# Side-chain changes in a minibinder against a DUF1292 protein

The DUF1292 domain-containing protein from Bacillaceae poses a mixed chemical problem. Its site combines hydrophobic side chains, exposed backbone groups and many acidic residues, so a binder must cover a nonpolar surface while accommodating the polar groups around it. The starting design is a helical minibinder of 94 residues. All structures, and the binding outcomes drawn from them, are computed rather than measured.

Target sequence: MEKVKVGEIFTLIGEDDQEQDIEVLATLTLEGNDYAAVAFADDVREQSQEDMDIFFLKVDSEGDLTGIDDDNEFAKVSTAFSENMG

Starting binder sequence: RKRLSKKQQIQFAYSVMRFLIFMIELSLKKEGDPDVDKAVAFAKKILDMMIKGASKEDVLKALKELEKNFNVPKKYIEKARMAIDLQDKALSSN

Predicted structure:
Amino acid sequence: MEKVKVGEIFTLIGEDDQEQDIEVLATLTLEGNDYAAVAFADDVREQSQEDMDIFFLKVDSEGDLTGIDDDNEFAKVSTAFSENMG
Amino acid sequence: RKRLSKKQQIQFAYSVMRFLIFMIELSLKKEGDPDVDKAVAFAKKILDMMIKGASKEDVLKALKELEKNFNVPKKYIEKARMAIDLQDKALSSN
Repeated sequence: MEKVKVGEIFTLIGEDDQEQDIEVLATLTLEGNDYAAVAFADDVREQSQEDMDIFFLKVDSEGDLTGIDDDNEFAKVSTAFSENMG
Repeated sequence: RKRLSKKQQIQFAYSVMRFLIFMIELSLKKEGDPDVDKAVAFAKKILDMMIKGASKEDVLKALKELEKNFNVPKKYIEKARMAIDLQDKALSSN
């Protein structure tokens, strides 16, 4: 099963068929679940580190990105990434 | 490079909204805004509308009301609009 890797890029298709890339910045395992922190690739290239928005996704059992749909889970993941990213 | 599936793009759009709800709470609490709980509740209503399949027009109208009625930083309103567009594109590409 392929796992999400740091540096992996995923493409979204926005309005007017514009492509938008997100990049995996970090991964971690918390309470037996795998998660990824991602950001828009353009923001990563501009090195706006203190203002860069970072979004958290869950990695499902097939290795695919999905959403965190529980507020308590989101808070735990957000805290864990803050402690591990610095 | 991989293109996200329609489902994955929709889930990413929801993740953006959850991030924005958190940032709205932090921003308004920092300012001592007495309406922070109402603004957060309204932003959560917008996410719920997206999840339950409300039309893009209804979601954008609600977003405009959030912008007008609360002191939410404009950058978060703009990112919410982007999330709404991402969901809409994923739904309409079928």

Each trial changes the binder and is compared with the baseline, the best design up to that point.

## Arginine 1 to glutamate

The predicted effect of arginine 1 to glutamate on target engagement is neutral, and the baseline stays. In the binder's opening loop, Arg1 rests against target Ile9 and forms a salt bridge with target Asp21. Glu1 loses both contacts and puts a negative charge near that aspartate, so this terminal side chain appears to contribute little.

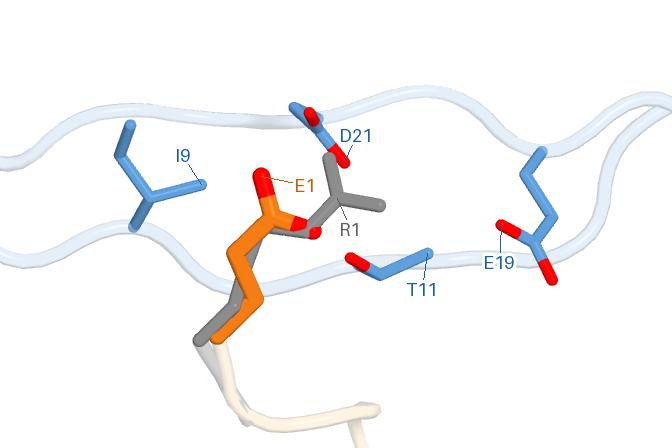
Arginine 1 to glutamate, with the old side chain in gray, the new one in orange, and target Ile9, Thr11, Glu19 and Asp21 in blue. These views use one predicted model apiece and draw its polar contacts as dashes; some don't hold up in repeat predictions, and the text doesn't count them.

## Phenylalanine 12 to isoleucine

According to the prediction, the phenylalanine 12 to isoleucine variant binds worse than the baseline, and it is dropped. From helix 1, Phe12 spans target Leu12, Ile22, Phe40, Phe55 and Leu57, whereas Ile12 reaches only Leu12 and Leu57. Nearby hydrogen bonds also shift. The smaller, branched side chain probably underfills this hydrophobic pocket.

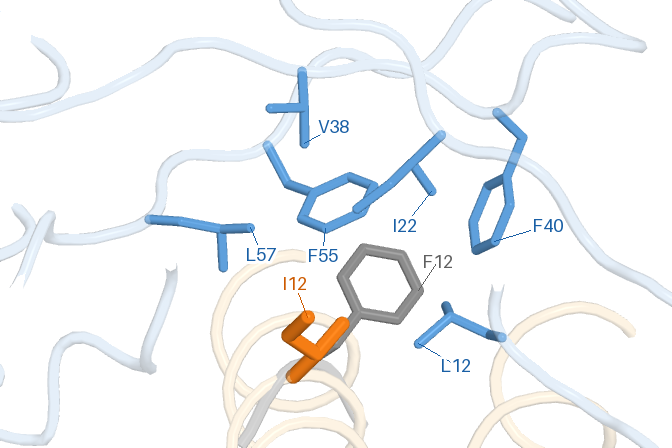
Phenylalanine 12 to isoleucine, with target Leu12, Ile22, Phe40, Phe55 and Leu57.

## Leucine 86 to tyrosine

The computed effect of leucine 86 to tyrosine on binding, judged against the baseline, is neutral. Leu86 in helix 4 touches target Leu12, and the larger tyrosine also reaches target Ile13, Gly14 and Phe40. The wider contact brings no evident benefit, and leucine stays.

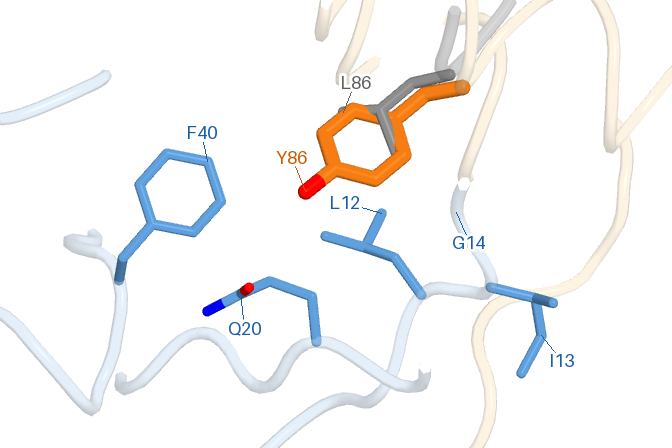
Leucine 86 to tyrosine, with target Leu12, Ile13, Gly14 and Phe40.

## Leucine 4 to methionine and glutamine 8 to arginine

With leucine 4 to methionine and glutamine 8 to arginine, predicted target engagement is reduced relative to the baseline. Met4 preserves the loop's contacts with target Phe10, Thr11 and Leu12. In helix 1, Arg8 keeps the hydrogen bond to the backbone of target Leu65 and adds salt bridges to target Asp60, Glu62 and Asp64. Losses elsewhere, including the bridge from binder Arg18 to target Asp71, may outweigh these gains. Neither change can be blamed alone, and both are dropped.

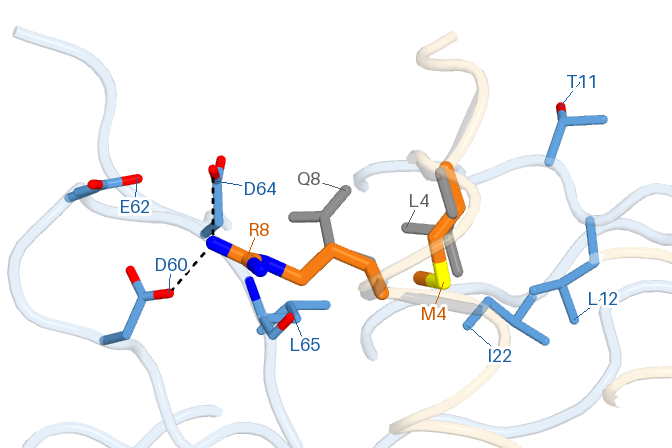
Leucine 4 to methionine and glutamine 8 to arginine, with target Thr11, Leu12, Asp60, Glu62, Asp64 and Leu65.

## Glutamine 8 to glutamate and isoleucine 51 to lysine

The variant with glutamine 8 to glutamate and isoleucine 51 to lysine is predicted to bind better than the baseline, and replaces it. Glu8 retains the hydrogen bond to the backbone of target Leu65 and now lies against that residue and Asp64, despite the aspartate's like charge. In helix 2, where isoleucine makes no lasting target contact, Lys51 forms a salt bridge with target Asp69. Either the packing or the charge pairing could account for the gain.

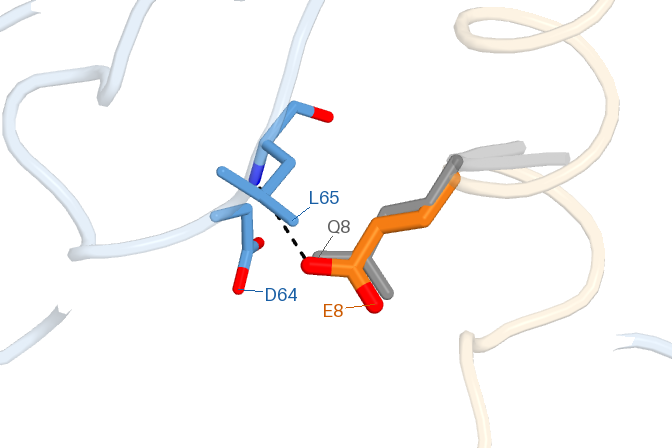
Glutamine 8 to glutamate, with target Asp64 and Leu65.

## Arginine 18 to proline and leucine 86 to tyrosine

The modelled effect of arginine 18 to proline with leucine 86 to tyrosine is a reduction in binding, so the baseline stands. Pro18 still touches target Phe74 but loses arginine's salt bridge to target Asp71 and its hydrogen bonds to the backbone of target Ile68 and Asp69. Proline may also distort helix 1. Tyr86 again broadens the contact around target Leu12; its neutral result alone on the earlier baseline makes proline the likelier cause.

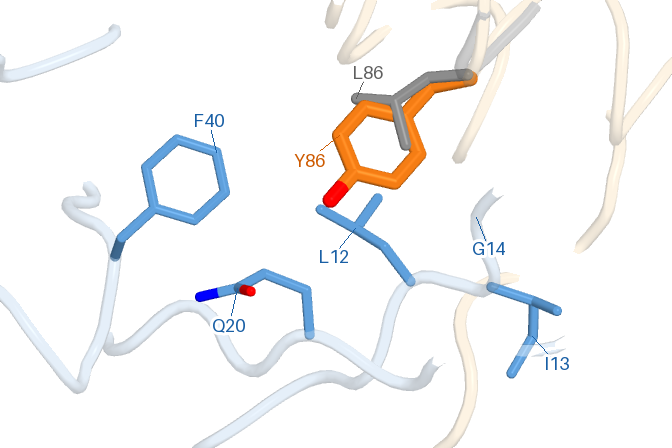
Leucine 86 to tyrosine, with target Leu12, Ile13, Gly14, Gln20 and Phe40.

## Glutamine 9 to tyrosine

With glutamine 9 to tyrosine, computed target engagement falls far below the baseline, and glutamine stays. Both residues, in helix 1, touch target Leu12 and hydrogen-bond to the backbone of target Ile13, and tyrosine adds packing against the latter. However, binder Phe12 loses contact with target Val38, and binder Leu86 with target Leu12. The ring may crowd its neighbors, though the contacts do not fully explain so large a drop.

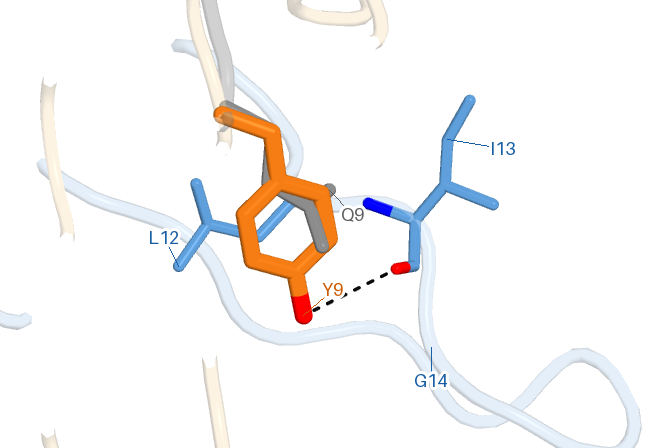
Glutamine 9 to tyrosine, with target Leu12, Ile13 and Gly14.

## Arginine 1 to serine and lysine 2 to arginine

According to the prediction, the variant with arginine 1 to serine and lysine 2 to arginine binds better than the baseline, and both changes carry forward. The loop gives up salt bridges to target Asp21 and Glu8. It keeps its packing against target Ile9 and Phe10 and its backbone pairing with target Ile9 and Thr11. No new contact explains the gain, but the lost bridges appear dispensable.

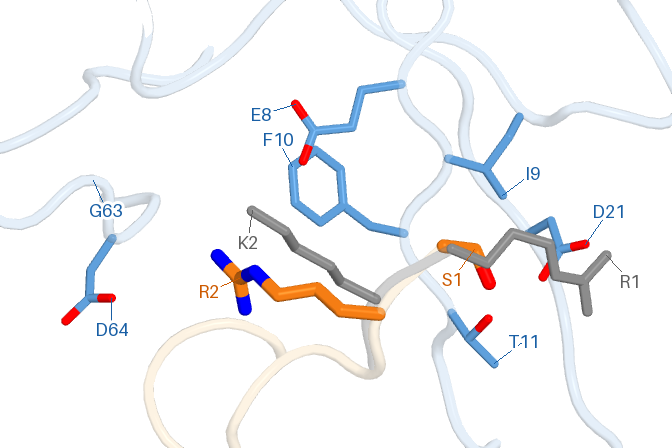
Arginine 1 to serine and lysine 2 to arginine, with target Glu8, Ile9, Phe10, Thr11 and Asp21.

## Valine 16 to leucine

The predicted effect of valine 16 to leucine on binding, judged against the baseline, is a large reduction, and valine stays. Either side chain meets target Phe55 from helix 1. With leucine, however, binder Phe12, Phe22 and Lys44 lose their respective contacts with target Val38, Phe74 and Asp71. These scattered losses suggest that the longer side chain alters how the binder sits.

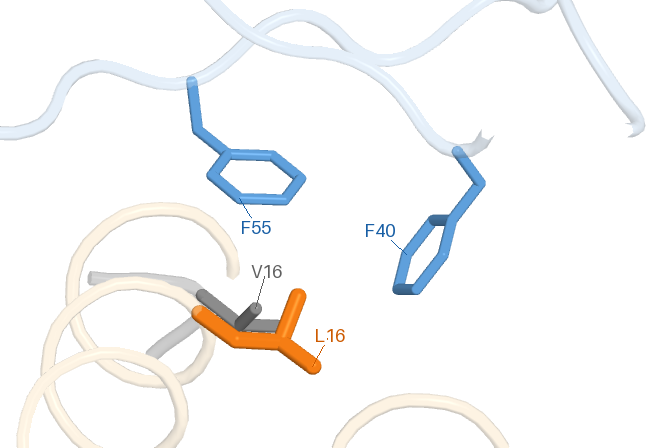
Valine 16 to leucine, with target Phe40 and Phe55.

## Leucine 20 to valine

With leucine 20 to valine, modelled target engagement is improved, and the variant becomes the baseline. Neither residue makes a persistent target contact from this helix 1 position, and binder Leu86 ceases to touch target Leu12. The contacts do not explain the gain; altered packing within the binder is one possibility.

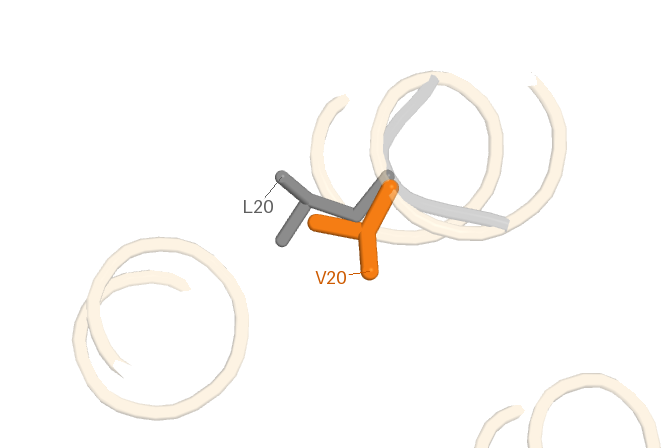
Leucine 20 to valine, with no target residue close enough to be drawn.

## Phenylalanine 22 to asparagine and proline 73 to lysine

The variant with phenylalanine 22 to asparagine and proline 73 to lysine is predicted to bind about as well as the baseline, which stays. Asn22 in helix 1 touches target Phe74 as phenylalanine does, while binder loop position 73 has no regular target contact in either form. An aromatic ring at position 22 seems unnecessary, at least in this pairing.

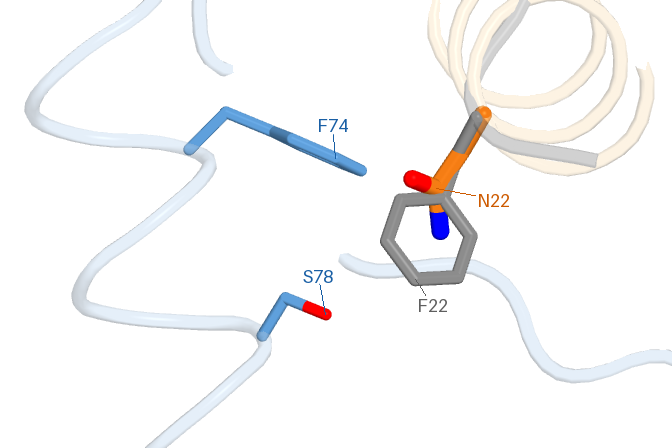
Phenylalanine 22 to asparagine, with target Phe74 and Ser78.

## Valine 16 to serine and lysine 89 to arginine

Judged against the baseline, the computed effect of valine 16 to serine with lysine 89 to arginine is a large reduction in binding. Ser16 still meets target Phe55, but offers that ring a small polar group. In helix 4, Arg89 keeps the salt bridge to target Asp17 while shifting from target Ile13 to Gly14 and Glu15. Poorer nonpolar packing at position 16 is a plausible cause, although the trial does not separate the changes. Both are dropped.

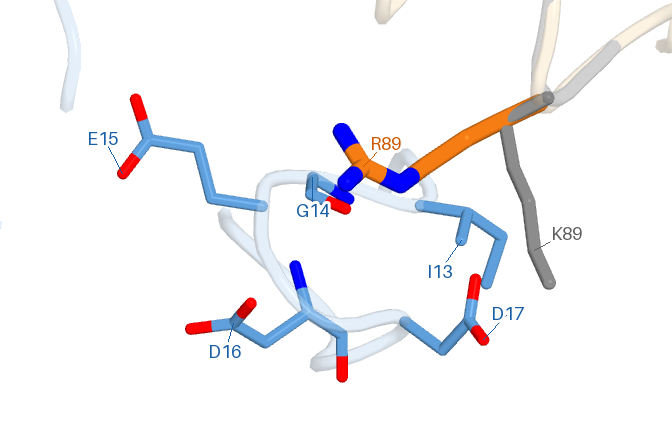
Lysine 89 to arginine, with target Ile13, Gly14, Glu15 and Asp17.

## Glutamine 11 to arginine and phenylalanine 19 to lysine

With glutamine 11 to arginine and phenylalanine 19 to lysine, both in helix 1, predicted target engagement is reduced relative to the baseline. Arg11 trades a hydrogen bond to the backbone of target Gly67 for a salt bridge to target Asp69. Lys19 still touches target Phe55, but leaves Asp53 and hydrogen-bonds to the target backbone at Ile54. The new polar contacts may not compensate for the lost ring or glutamine bond, and neither change is kept.

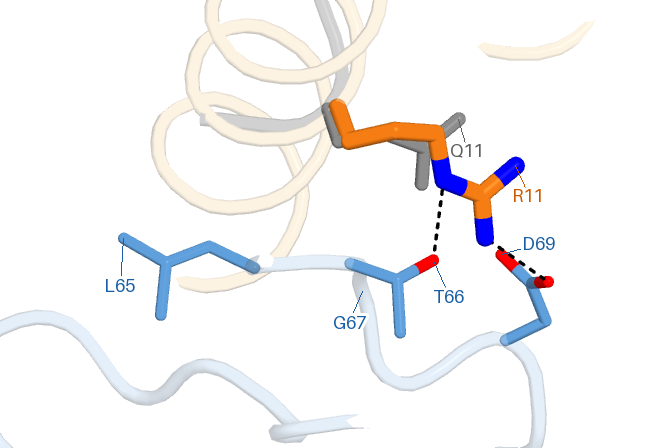
Glutamine 11 to arginine, with target Thr66, Gly67 and Asp69.

## Glutamate 8 to histidine and serine 15 to valine

According to the prediction, the variant with glutamate 8 to histidine and serine 15 to valine binds far worse than the baseline, and it is dropped. His8 gains a hydrogen bond to target Asp60 but loses the one to the backbone of target Leu65. In helix 1, Ser15 only grazes the target, whereas Val15 presses against its Phe55 and Leu57. Binder Gln11 also loses its bond to target Gly67, so either change may disturb the fit along this stretch of backbone.

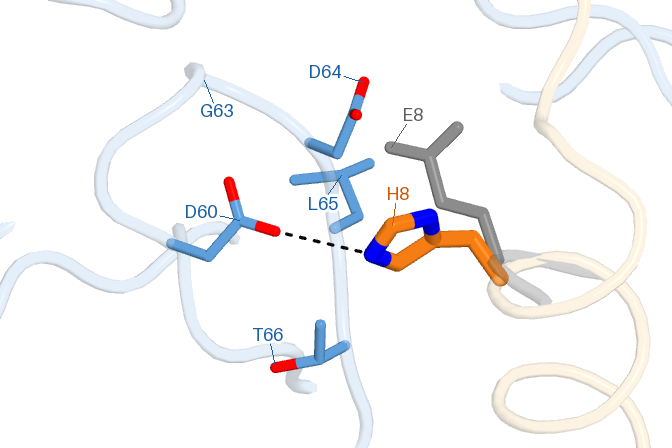
Glutamate 8 to histidine, with target Asp60, Asp64, Leu65 and Thr66.

## Glutamine 11 to phenylalanine and lysine 51 to glycine

The expected effect of glutamine 11 to phenylalanine with lysine 51 to glycine on binding is neutral, and the baseline stays. Phe11 lies against target Thr66 and Gly67 without glutamine's hydrogen bonds, and Gly51 removes the salt bridge to target Asp69. Either these polar contacts matter little, or the ring's packing offsets their loss.

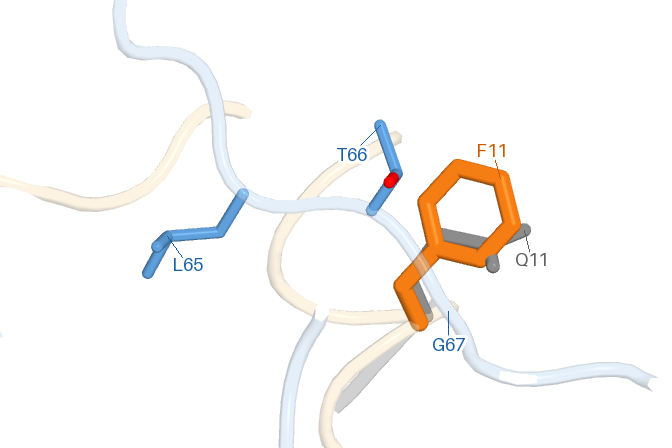
Glutamine 11 to phenylalanine, with target Leu65, Thr66 and Gly67.

## Phenylalanine 12 to methionine

With phenylalanine 12 to methionine, computed target engagement is reduced relative to the baseline, and phenylalanine stays. Met12 still reaches target Ile22, Val38, Phe40 and Phe55 but loses target Leu12. As with isoleucine, hydrophobicity alone seems insufficient, and the broad, rigid ring probably fills the pocket better.

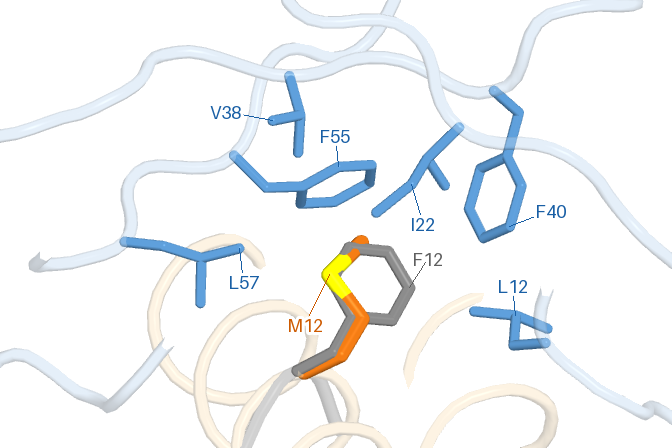
Phenylalanine 12 to methionine, with target Leu12, Ile22, Val38, Phe40 and Phe55.

## The resulting design

The best design carries arginine 1 to serine, lysine 2 to arginine, glutamine 8 to glutamate, leucine 20 to valine and isoleucine 51 to lysine. It is predicted to bind far better than the starting design, and its interface is modelled with confidence.

Final binder sequence: SRRLSKKEQIQFAYSVMRFVIFMIELSLKKEGDPDVDKAVAFAKKILDMMKKGASKEDVLKALKELEKNFNVPKKYIEKARMAIDLQDKALSSN

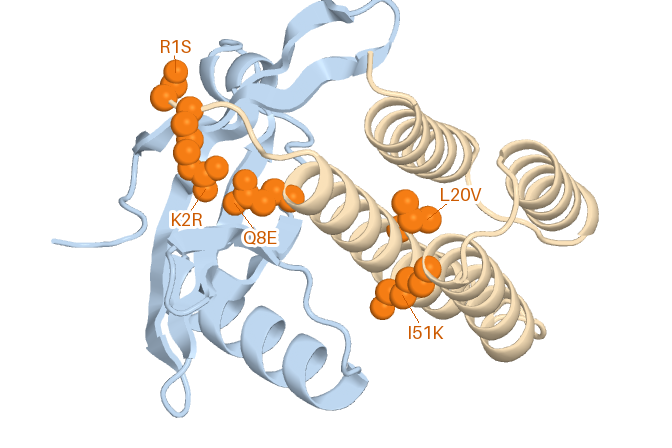
The whole final complex, with the target in pale blue, the binder in pale orange and the side chains that differ from the start as orange spheres.

## What the target wants from a binder

The predictions favor a closely fitted helix 1. Single changes give the clearest evidence: the binder does best with aromatic Phe12 in the hydrophobic pocket, compact nonpolar Val16 against target Phe55, and slender polar Gln9 at the backbone of target Ile13. Valine is also preferred to leucine at position 20, outside the direct contacts.

Paired changes give less certain support for binder Glu8 at the backbone of target Leu65, a small Ser15, Arg18 beside target Asp71, and Phe19 against target Phe55. Ser1 and Arg2 are favored together in the binder loop that pairs with the target strand. Lys51 complements target Asp69, although its own contribution is unresolved.

The predictions argue against extra bulk at binder positions 9 and 16, loss of the ring at position 12 and, probably, proline within helix 1. Although the target is acidic, added salt bridges do not reliably improve predicted binding, and preserving hydrophobic fit appears to matter more.